Scientist: How does a small helical binder hold a surface that is part greasy, part charged? Aromatic side chains invite nonpolar contact, but acidic groups beside them lose water on burial and want a partner in return. Exposed strand backbone wants hydrogen bonds too.

Colleague: That is the problem posed by this target, a YokU family protein from Bacillaceae. Everything below, structures and binding verdicts alike, is computed; no experiment stands behind it.

Scientist: Then here are the two chains.

Target sequence: MNRSVNKDITCEWCGGKAFEGEGTVYWELPDGSRAIEITATPTVICKECEMAYQSDNVTKEIEDQLFLVDKKKIGSSISFKELMEVLDC

Starting binder, 88 residues: QNLKKEIMEFFKEIKKKAKNTEEIMELIAEKLSKHPHKIHQFYQSFVQFVKENKEDSEEVIYMLASFQKIMRLMMKLMKKIMKKLKKN

Folding the sequences together gives this model.
């Protein structure tokens, strides 16, 4: 067994075995004007039911950041890491 | 099968008909309420629809965002129900 850390997560949809990976999410801007694609978002991926979803913490991070940033600085697609690096002033 | 094809046609109809996010969310919620036990098939069909339409338009991105928002709301509801059932 290598040095990697294994994380066993229980899928909130089916109760099966899930793990943390990355996925693409689509998110409506807070003002409702448009939606964006957020790539490489930390995502729980279930091996049993194949659902993919974000934890409550990741959801809150996206919501908080989108509330603070200047929407003109966000294109139609942005990675999660890039989104979190956008300055709020 | 027939349900997957029906779901794909449903997403195509939403793309043609819906004018705003609120209408899209209402249509998705109504369709899912008729098939609550099939949410995983809806998700898999959604993923396929995205692959086939990813370059179309802002309306498609809006549809994708609306669907995922409904899924997040349903998960929150499921967690509330499970918490109440455990409190017998």
């Amino acid at each position: 067994m290598n040095r990697s850390v294994n994380k066993d997560i229980t899928c909130e949809w089916c109760g099966g075995k899930a793990f943390e990976g990355e996925g693409t999410v689509y998110w409506e801007l807070p003002d409702g004007s448009r939606a964006i694609e957020i790539t490489a978002t930390p995502t729980v991926i279930c091996k049993e039911c194949e659902m993919a979803y974000q934890s409550d913490n990741v959801t809150k991070e996206i919501e908080d950041q989108l509330f603070l940033v200047d929407k003109k600085k966000i294109g139609s697609s942005i990675s999660f890491k890039e989104l979190m690096e956008v300055l709020d002033c | 099968q027939n349900l997957k094809k029906e779901i794909m046609e449903f997403f195509k109809e939403i793309k043609k008909k819906a004018k705003n996010t609120e209408e899209i969310m209402e249509l998705i919620a109504e369709k899912l309420s008729k098939h609550p036990h099939k949410i995983h098939q809806f998700y898999q069909s959604f993923v396929q629809f995205v692959k086939e339409n990813k370059e179309d338009s802002e309306e498609v991105i809006y549809m994708l965002a609306s669907f995922q928002k409904i899924m997040r709301l349903m998960m929150k509801l499921m967690k509330k129900i499970m918490k109440k059932l455990k409190k017998n």

Colleague: Each mutant is compared with the parent, the best design so far, and replaces it only if it ranks higher. On the target, W13, Y26 and W27 supply aromatic surface, while E12, E28, E37, E50 and D56 supply negative charge. Binder helices 2, 3 and 4 face them.

Scientist: Start with T21N+R72L. In the parent, binder T21 on helix 2 hydrogen-bonds to target E28, and binder R72 on helix 4 packs against target W27.

Colleague: Predicted affinity falls. N21 merely grazes target G32 and S33, and L72 moves to target T59. The likely cost is the lost contacts with E28 and W27, though the pair can't be separated.

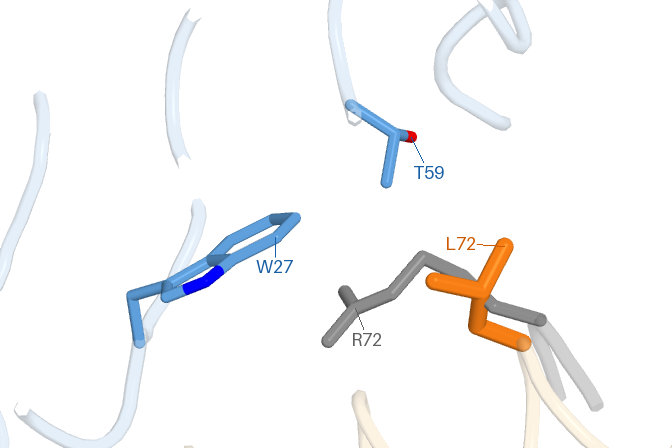
R72L in close-up, with the old side chain gray, the new one orange, and target W27 and T59 blue. Each close-up shows one of several predicted models, with close polar atoms joined by dashes; the text follows the consensus of the predictions, so the two can differ.

Scientist: Next, Q68L+R72V. Binder Q68, also on helix 4, packs on target V25 and hydrogen-bonds to the backbone of target Y26. R72 is again the W27 contact.

Colleague: This mutant is predicted to be strongly damaging. The model finds no dependable placement for it, so there are no new contacts to read. One plausible factor is that neither leucine nor valine can replace the polar groups removed.

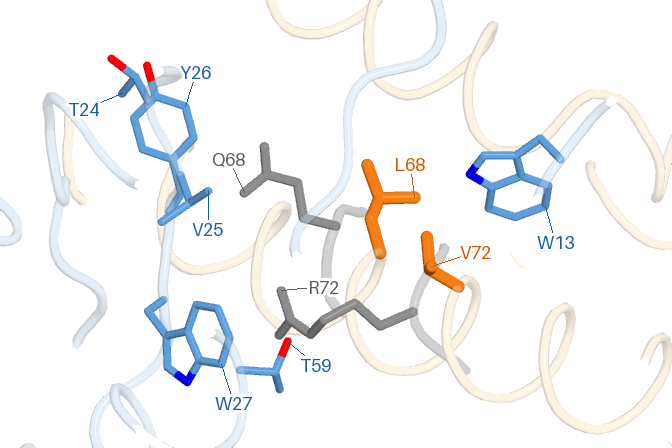
Q68L and R72V, laid onto the parent's pose, near target V25, Y26, W27 and T59.

Scientist: What about H40R+M78L? Binder H40 on helix 3 touches target C49 and M51; binder M78, near the end of helix 4, packs on target W13.

Colleague: Predicted affinity is lower, even though R40 gains a salt bridge with target E50 and a hydrogen bond to the backbone of C49. L78 still covers W13. Binder Y43 loses its contacts with target M51 and A52, and T21 its hydrogen bond to E28, so the new charge pair may not repay what goes missing.

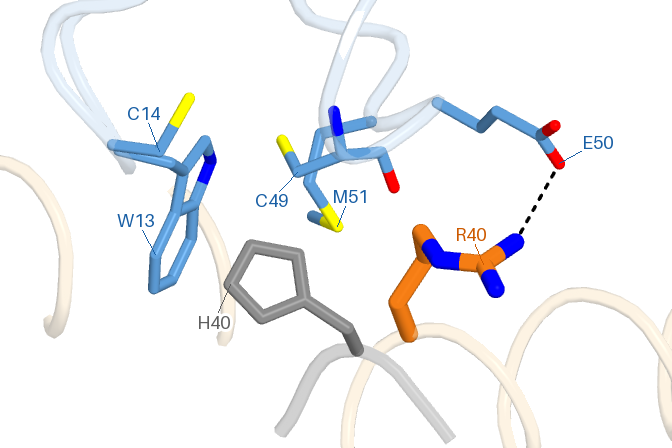
H40R in close-up, with target C49, E50 and M51 among the residues drawn.

Scientist: Y43R+I61V, then. Binder Y43 packs on target M51 and A52, and binder I61 on helix 4 packs on target A35 and I36.

Colleague: The mutations are computed to be unfavorable. R43 hydrogen-bonds to the backbone of target C49 and E50 and keeps M51, but drops A52. V61 holds the same two neighbors as before. Perhaps the lost aromatic surface matters more than the added polar contacts.

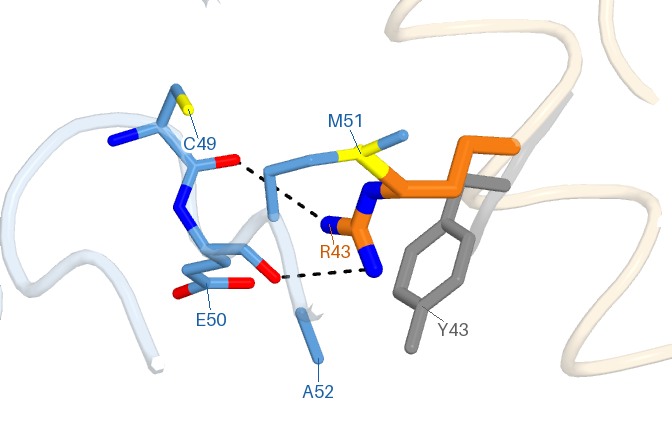
Y43R in close-up, with target C49, E50, M51 and A52.

Scientist: Now Q68W+M75I. Q68 has its V25 packing and its hydrogen bond to Y26's backbone; binder M75 packs on target E12, W13 and Y53.

Colleague: Predicted affinity drops sharply. W68 packs on V25 and Y26, and I75 keeps all three of M75's neighbors. What disappears is Q68's hydrogen bond, which probably contributes to the loss.

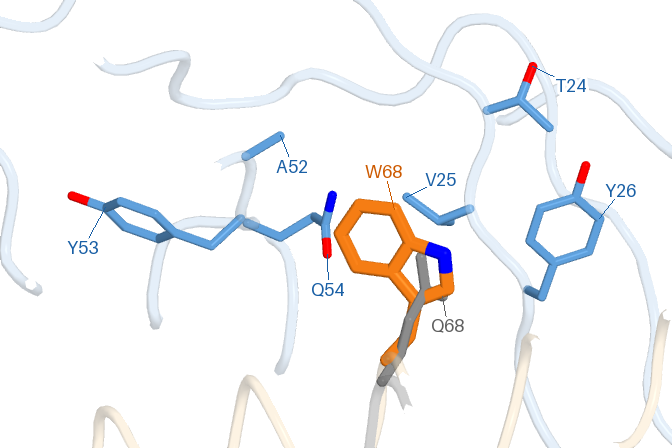
Q68W in close-up, with target V25, Y26 and Y53 among the residues drawn.

Scientist: Would a polar replacement behave differently? Take Q68K+M78L, with Q68 bound to V25 and Y26 as before and M78 on W13.

Colleague: It is predicted to be highly damaging, and no reliable pose emerges. The contacts therefore can't explain it; lysine is polar, but it brings a charge and a different shape from glutamine.

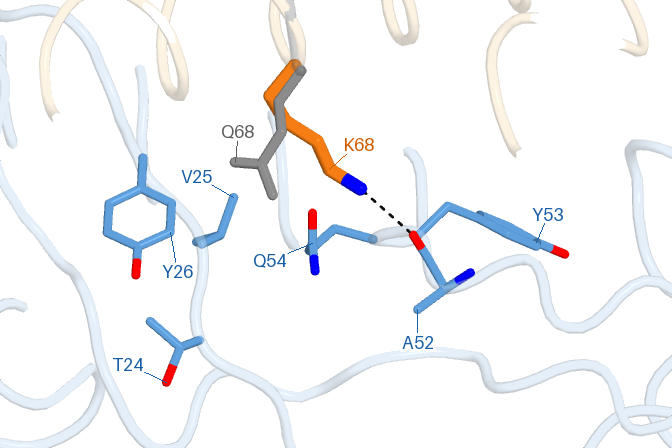
Q68K in close-up, with target V25, Y26 and Y53 among the residues drawn.

Scientist: And Q68M+M78E, at the same two positions with the same starting contacts?

Colleague: Again, predicted affinity is far lower. M68 packs on V25 and Y26 without the hydrogen bond, while E78 has little more than a glancing contact with W13. A negative charge is likely a poor substitute for methionine against that aromatic ring, but both mutations may share the blame.

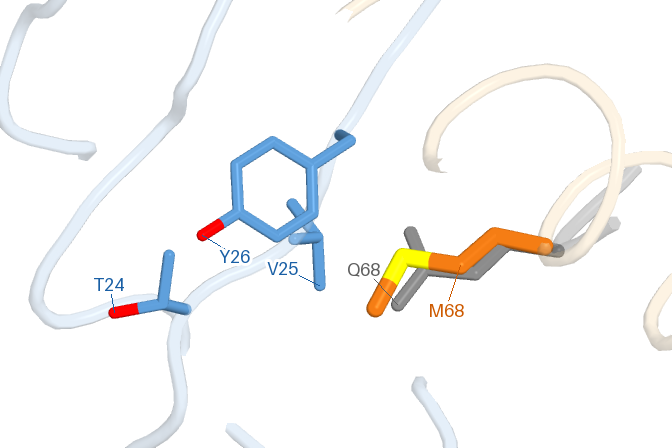
Q68M in close-up, with target T24, V25 and Y26.

Scientist: Consider L64F+R72N. Binder L64 on helix 4 packs on target Y26, and R72 on W27.

Colleague: The computed result is heavily unfavorable, with no pose worth trusting. N72 is shorter than arginine and uncharged, which may hurt, but nothing here shows what F64 does by itself.

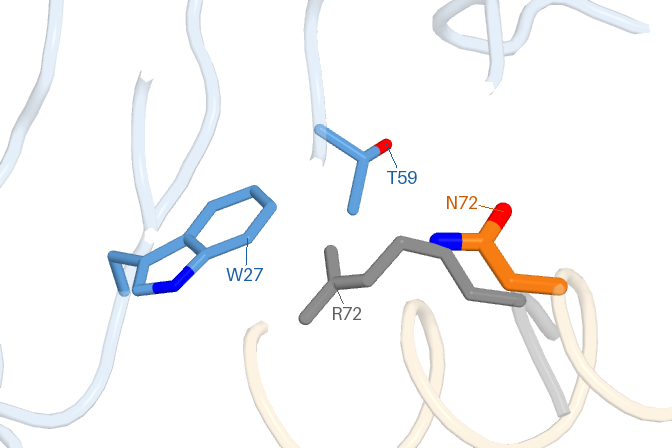
R72N in close-up, with target W27 and T59.

Scientist: L64F+M75K keeps that phenylalanine but leaves R72 alone. L64 touches Y26; M75 touches E12, W13 and Y53.

Colleague: Predicted affinity rises, and F64 and K75 both enter the parent. F64 still packs on Y26. K75 retains M75's three neighbors and adds a salt bridge with E12, a likely benefit of placing positive charge beside an acid. F64's share of the gain is unknown.

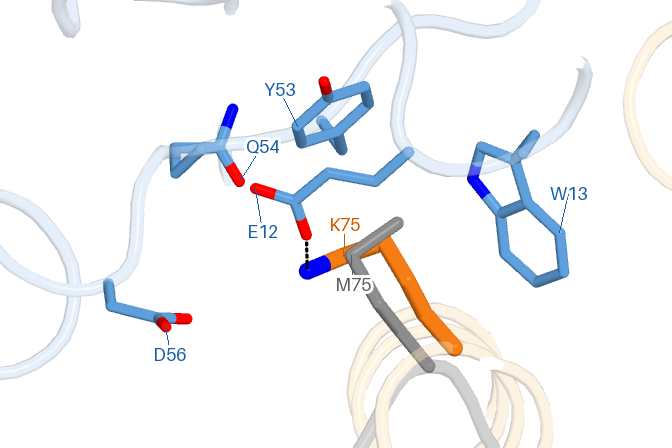
M75K in close-up, with target E12, W13 and Y53 among the residues drawn.

Scientist: From this new parent, try E58Y+K75W. Binder E58 only brushes target R34, whereas K75 has its salt bridge with E12 and its packing on W13 and Y53.

Colleague: The pair is predicted to be severely damaging, and the model offers no confident arrangement. Tryptophan can't supply K75's positive charge, which may be part of the reason.

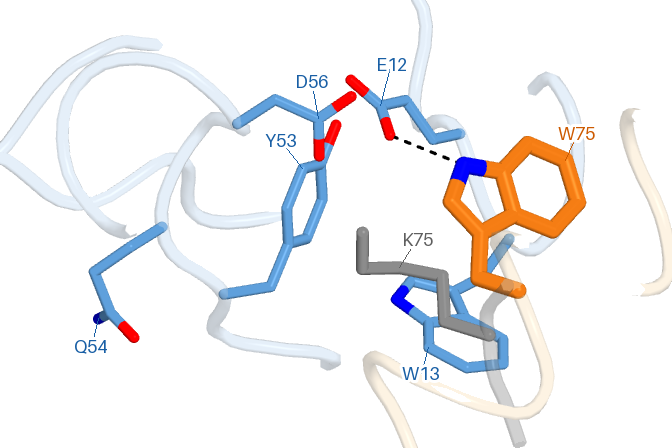
K75W in close-up, with target E12, W13 and Y53 among the residues drawn.

Scientist: Y62N+K75F? Binder Y62 on helix 4 packs on target E28 and R34 and hydrogen-bonds to the backbone of G32, S33 and R34. K75 is as before.

Colleague: Predicted affinity plunges, once more without a usable pose. F75 also lacks the charge to pair with E12, and N62 is much smaller than tyrosine; either could contribute.

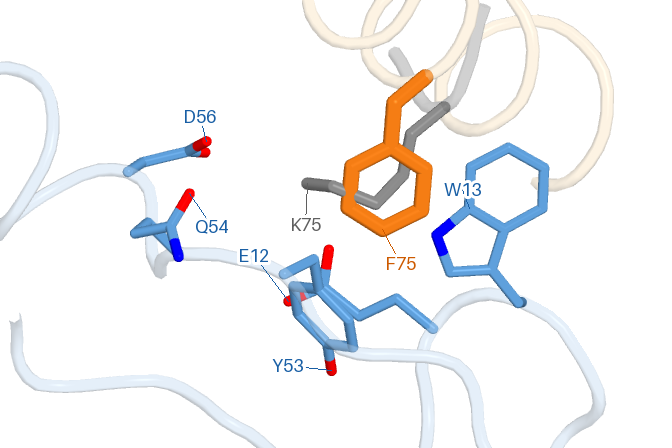
K75F in close-up, with target E12, W13 and Y53 among the residues drawn.

Scientist: Then F64W+K75T, where F64 packs on Y26 and K75 holds E12, W13 and Y53.

Colleague: By prediction, this is much worse. W64 stays on Y26, but T75 reaches only W13, with packing and a hydrogen bond. The short, neutral threonine loses E12 and Y53, a probable cost. Binder V50 also comes off Y26.

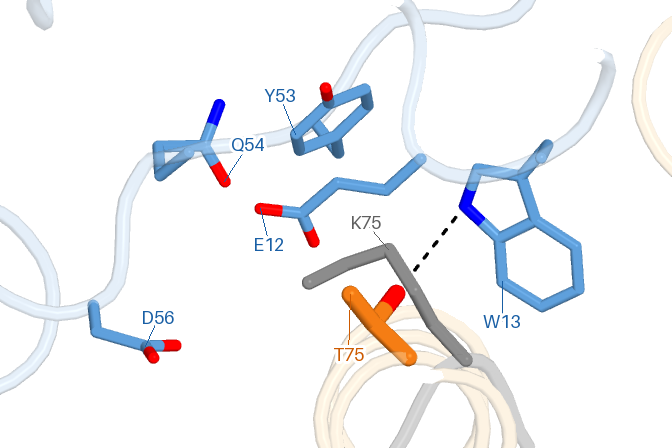
K75T in close-up, with target E12, W13 and Y53 among the residues drawn.

Scientist: F64I+R72E reverses a charge. F64 is on Y26, R72 on W27.

Colleague: It is computed to be very unfavorable. I64 still packs on Y26, but E72 leaves W27 and sits near target D56, another acid. Repulsion between like charges is a reasonable suspect.

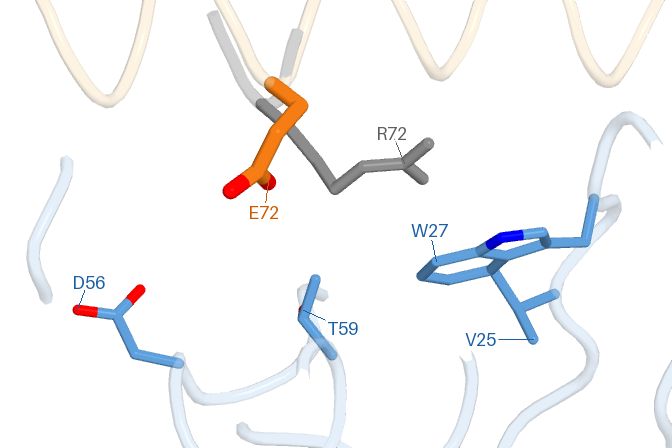
R72E in close-up, with target V25, W27, D56 and T59.

Scientist: Y62D+R72F? Y62 packs on E28 and R34 and bonds to the G32, S33 and R34 backbone; R72 packs on W27.

Colleague: Predicted affinity is much lower. D62 keeps one hydrogen bond, to the backbone of target A35, and F72 barely meets target Q54. Aromatic character alone evidently doesn't keep position 72 on W27 in this model, and that lost contact may matter.

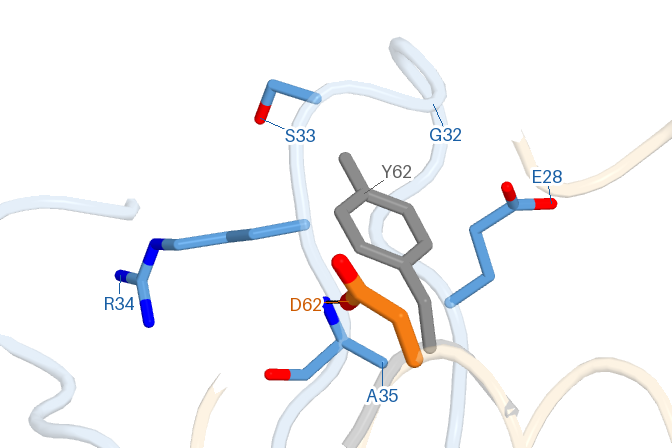
Y62D in close-up, with target E28, G32, S33, R34 and A35.

Scientist: Q44H+D56K next. Binder Q44 on helix 3 hydrogen-bonds to the backbone of target E50. Binder D56, in a loop, has no steady target contact.

Colleague: The pair is predicted to be advantageous, so H44 and K56 join the parent. H44 packs on E50 and hydrogen-bonds to the backbone of C49. K56 forms a salt bridge with target E37 and a hydrogen bond with Y26. Swapping an acid for a base near E37 probably helps, though the pair isn't separated.

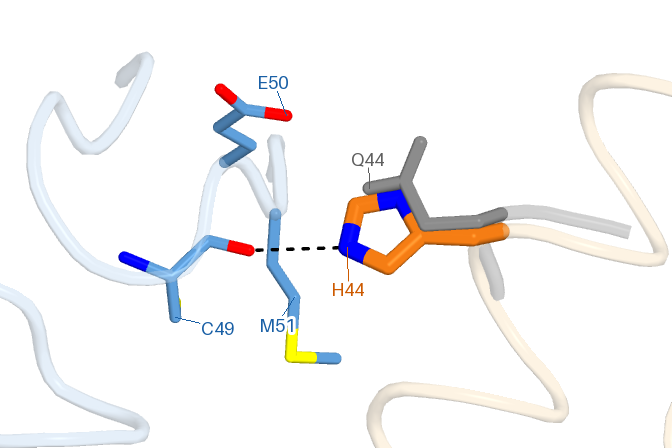
Q44H in close-up, with target C49, E50 and M51.

Scientist: With those in place, H40I+K75I. H40 touches C49 and M51; K75 touches E12, W13 and Y53, with salt bridges to E12 and target D56.

Colleague: Predicted affinity falls steeply. I40 shifts to W13, while I75 keeps the packing but neither salt bridge. Losing that charge pairing is the likeliest cost, with I40 a possible contributor.

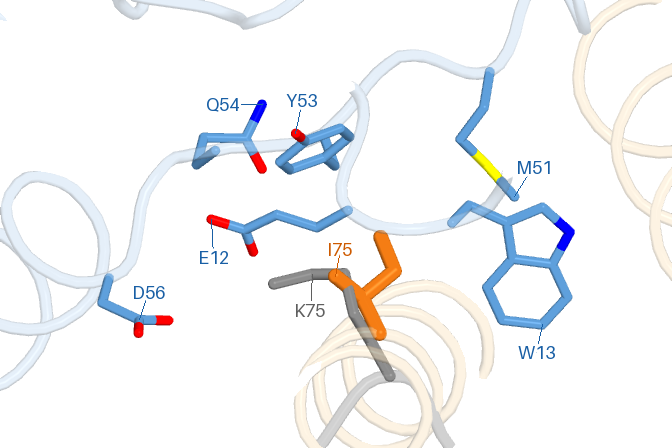
K75I in close-up, with target E12, W13, Y53 and D56 among the residues drawn.

Scientist: Y43D+A65L? Y43 packs on M51 and A52 and hydrogen-bonds to A52's backbone; binder A65 on helix 4 packs on Y26 and W27.

Colleague: This one is predicted to be markedly damaging. D43 retains only M51. L65 keeps both aromatics and adds E28, yet T21 loses E28 altogether. The smaller, charged D43 likely covers less nonpolar surface, but the bulkier L65 isn't cleared.

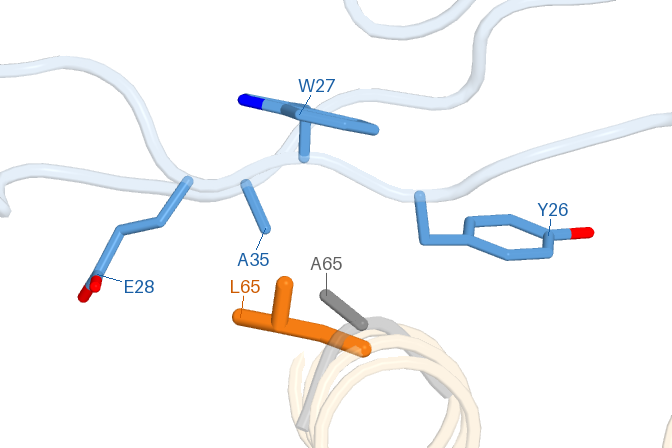
A65L in close-up, with target Y26, W27, E28 and A35.

Scientist: K38H+Y62M: binder K38 is a loop residue without a steady target contact. Y62 packs on E28, S33 and R34 and hydrogen-bonds to the backbone of G32 and R34.

Colleague: Predicted affinity is higher, and H38 and M62 are carried forward. Oddly, M62 keeps only the R34 packing, and H38 touches nothing steadily. The listed contacts don't explain the gain.

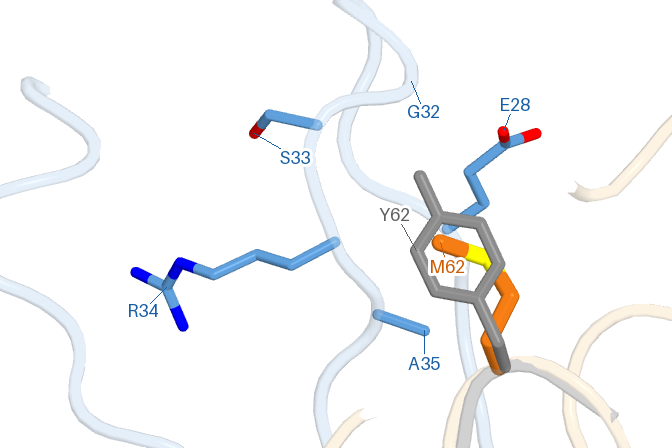
Y62M in close-up, with target E28, G32, S33, R34 and A35.

Scientist: And H40K+S66M? H40 packs on C49 and M51, while binder S66 on helix 4 has no steady contact.

Colleague: Predicted affinity is far lower. K40 keeps C49 but loses M51, M66 gains no steady contact, and T21 separates from E28. Lysine's charge may suit M51 poorly, but S66M could matter too.

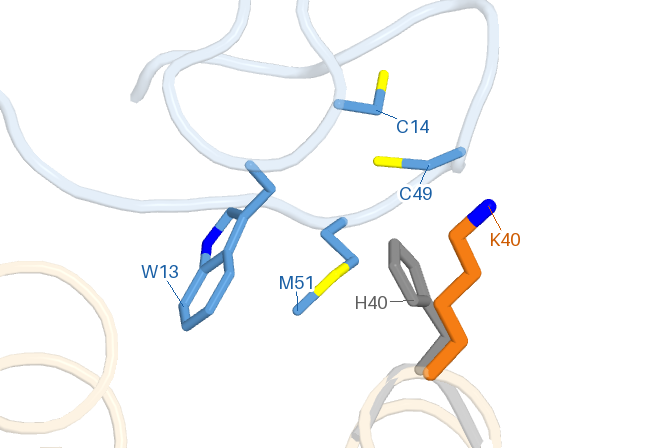
H40K in close-up, with target W13, C14, C49 and M51.

Scientist: So which design stands at the end?

Colleague: The parent carrying K38H, Q44H, D56K, Y62M, L64F and M75K. Its predicted affinity is far higher than the starting design's, and its modelled interface is confident.

Final binder: QNLKKEIMEFFKEIKKKAKNTEEIMELIAEKLSKHPHHIHQFYHSFVQFVKENKEKSEEVIMMFASFQKIMRLMKKLMKKIMKKLKKN

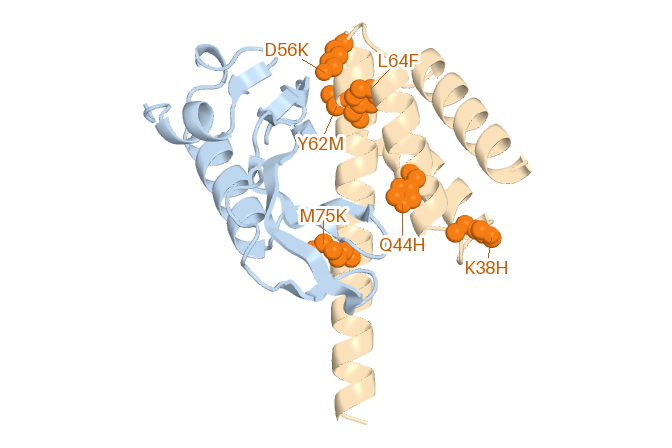
The whole final complex, with the target pale blue, the binder pale orange, and side chains that differ from the start as orange spheres.

Scientist: What does this target want from a binder?

Colleague: The predictions favor a nonpolar core with charges placed at its edges. Binder I39, M71 and M78 cover target W13, and F64 and A65 cover Y26. At 64, phenylalanine appears in a better-ranked pair, while tryptophan and isoleucine appear only in poor ones.

Position 75 favors a long, positive side chain that can pack on W13 and Y53 while pairing with E12. Tryptophan, phenylalanine, threonine and isoleucine all accompany large predicted losses. K56 applies the same charge logic to E37, and K69 and K79 also pair with target acids.

Scientist: And the polar positions?

Colleague: Keep Q68, whose side chain both packs on V25 and bonds to Y26's backbone; leucine, tryptophan, lysine and methionine all fare far worse in their pairs. Keep R72 on W27, since no replacement tried holds that contact. H40 and Y43 also look worth keeping beside C49, M51 and A52.

Avoid acids near target acids, and don't assume that more contacts mean stronger binding: R40 gains a salt bridge in a lower-ranked mutant, whereas M62 loses hydrogen bonds in a higher-ranked one. Since every mutant here carries two mutations, these are leads for single-mutation tests, not settled rules.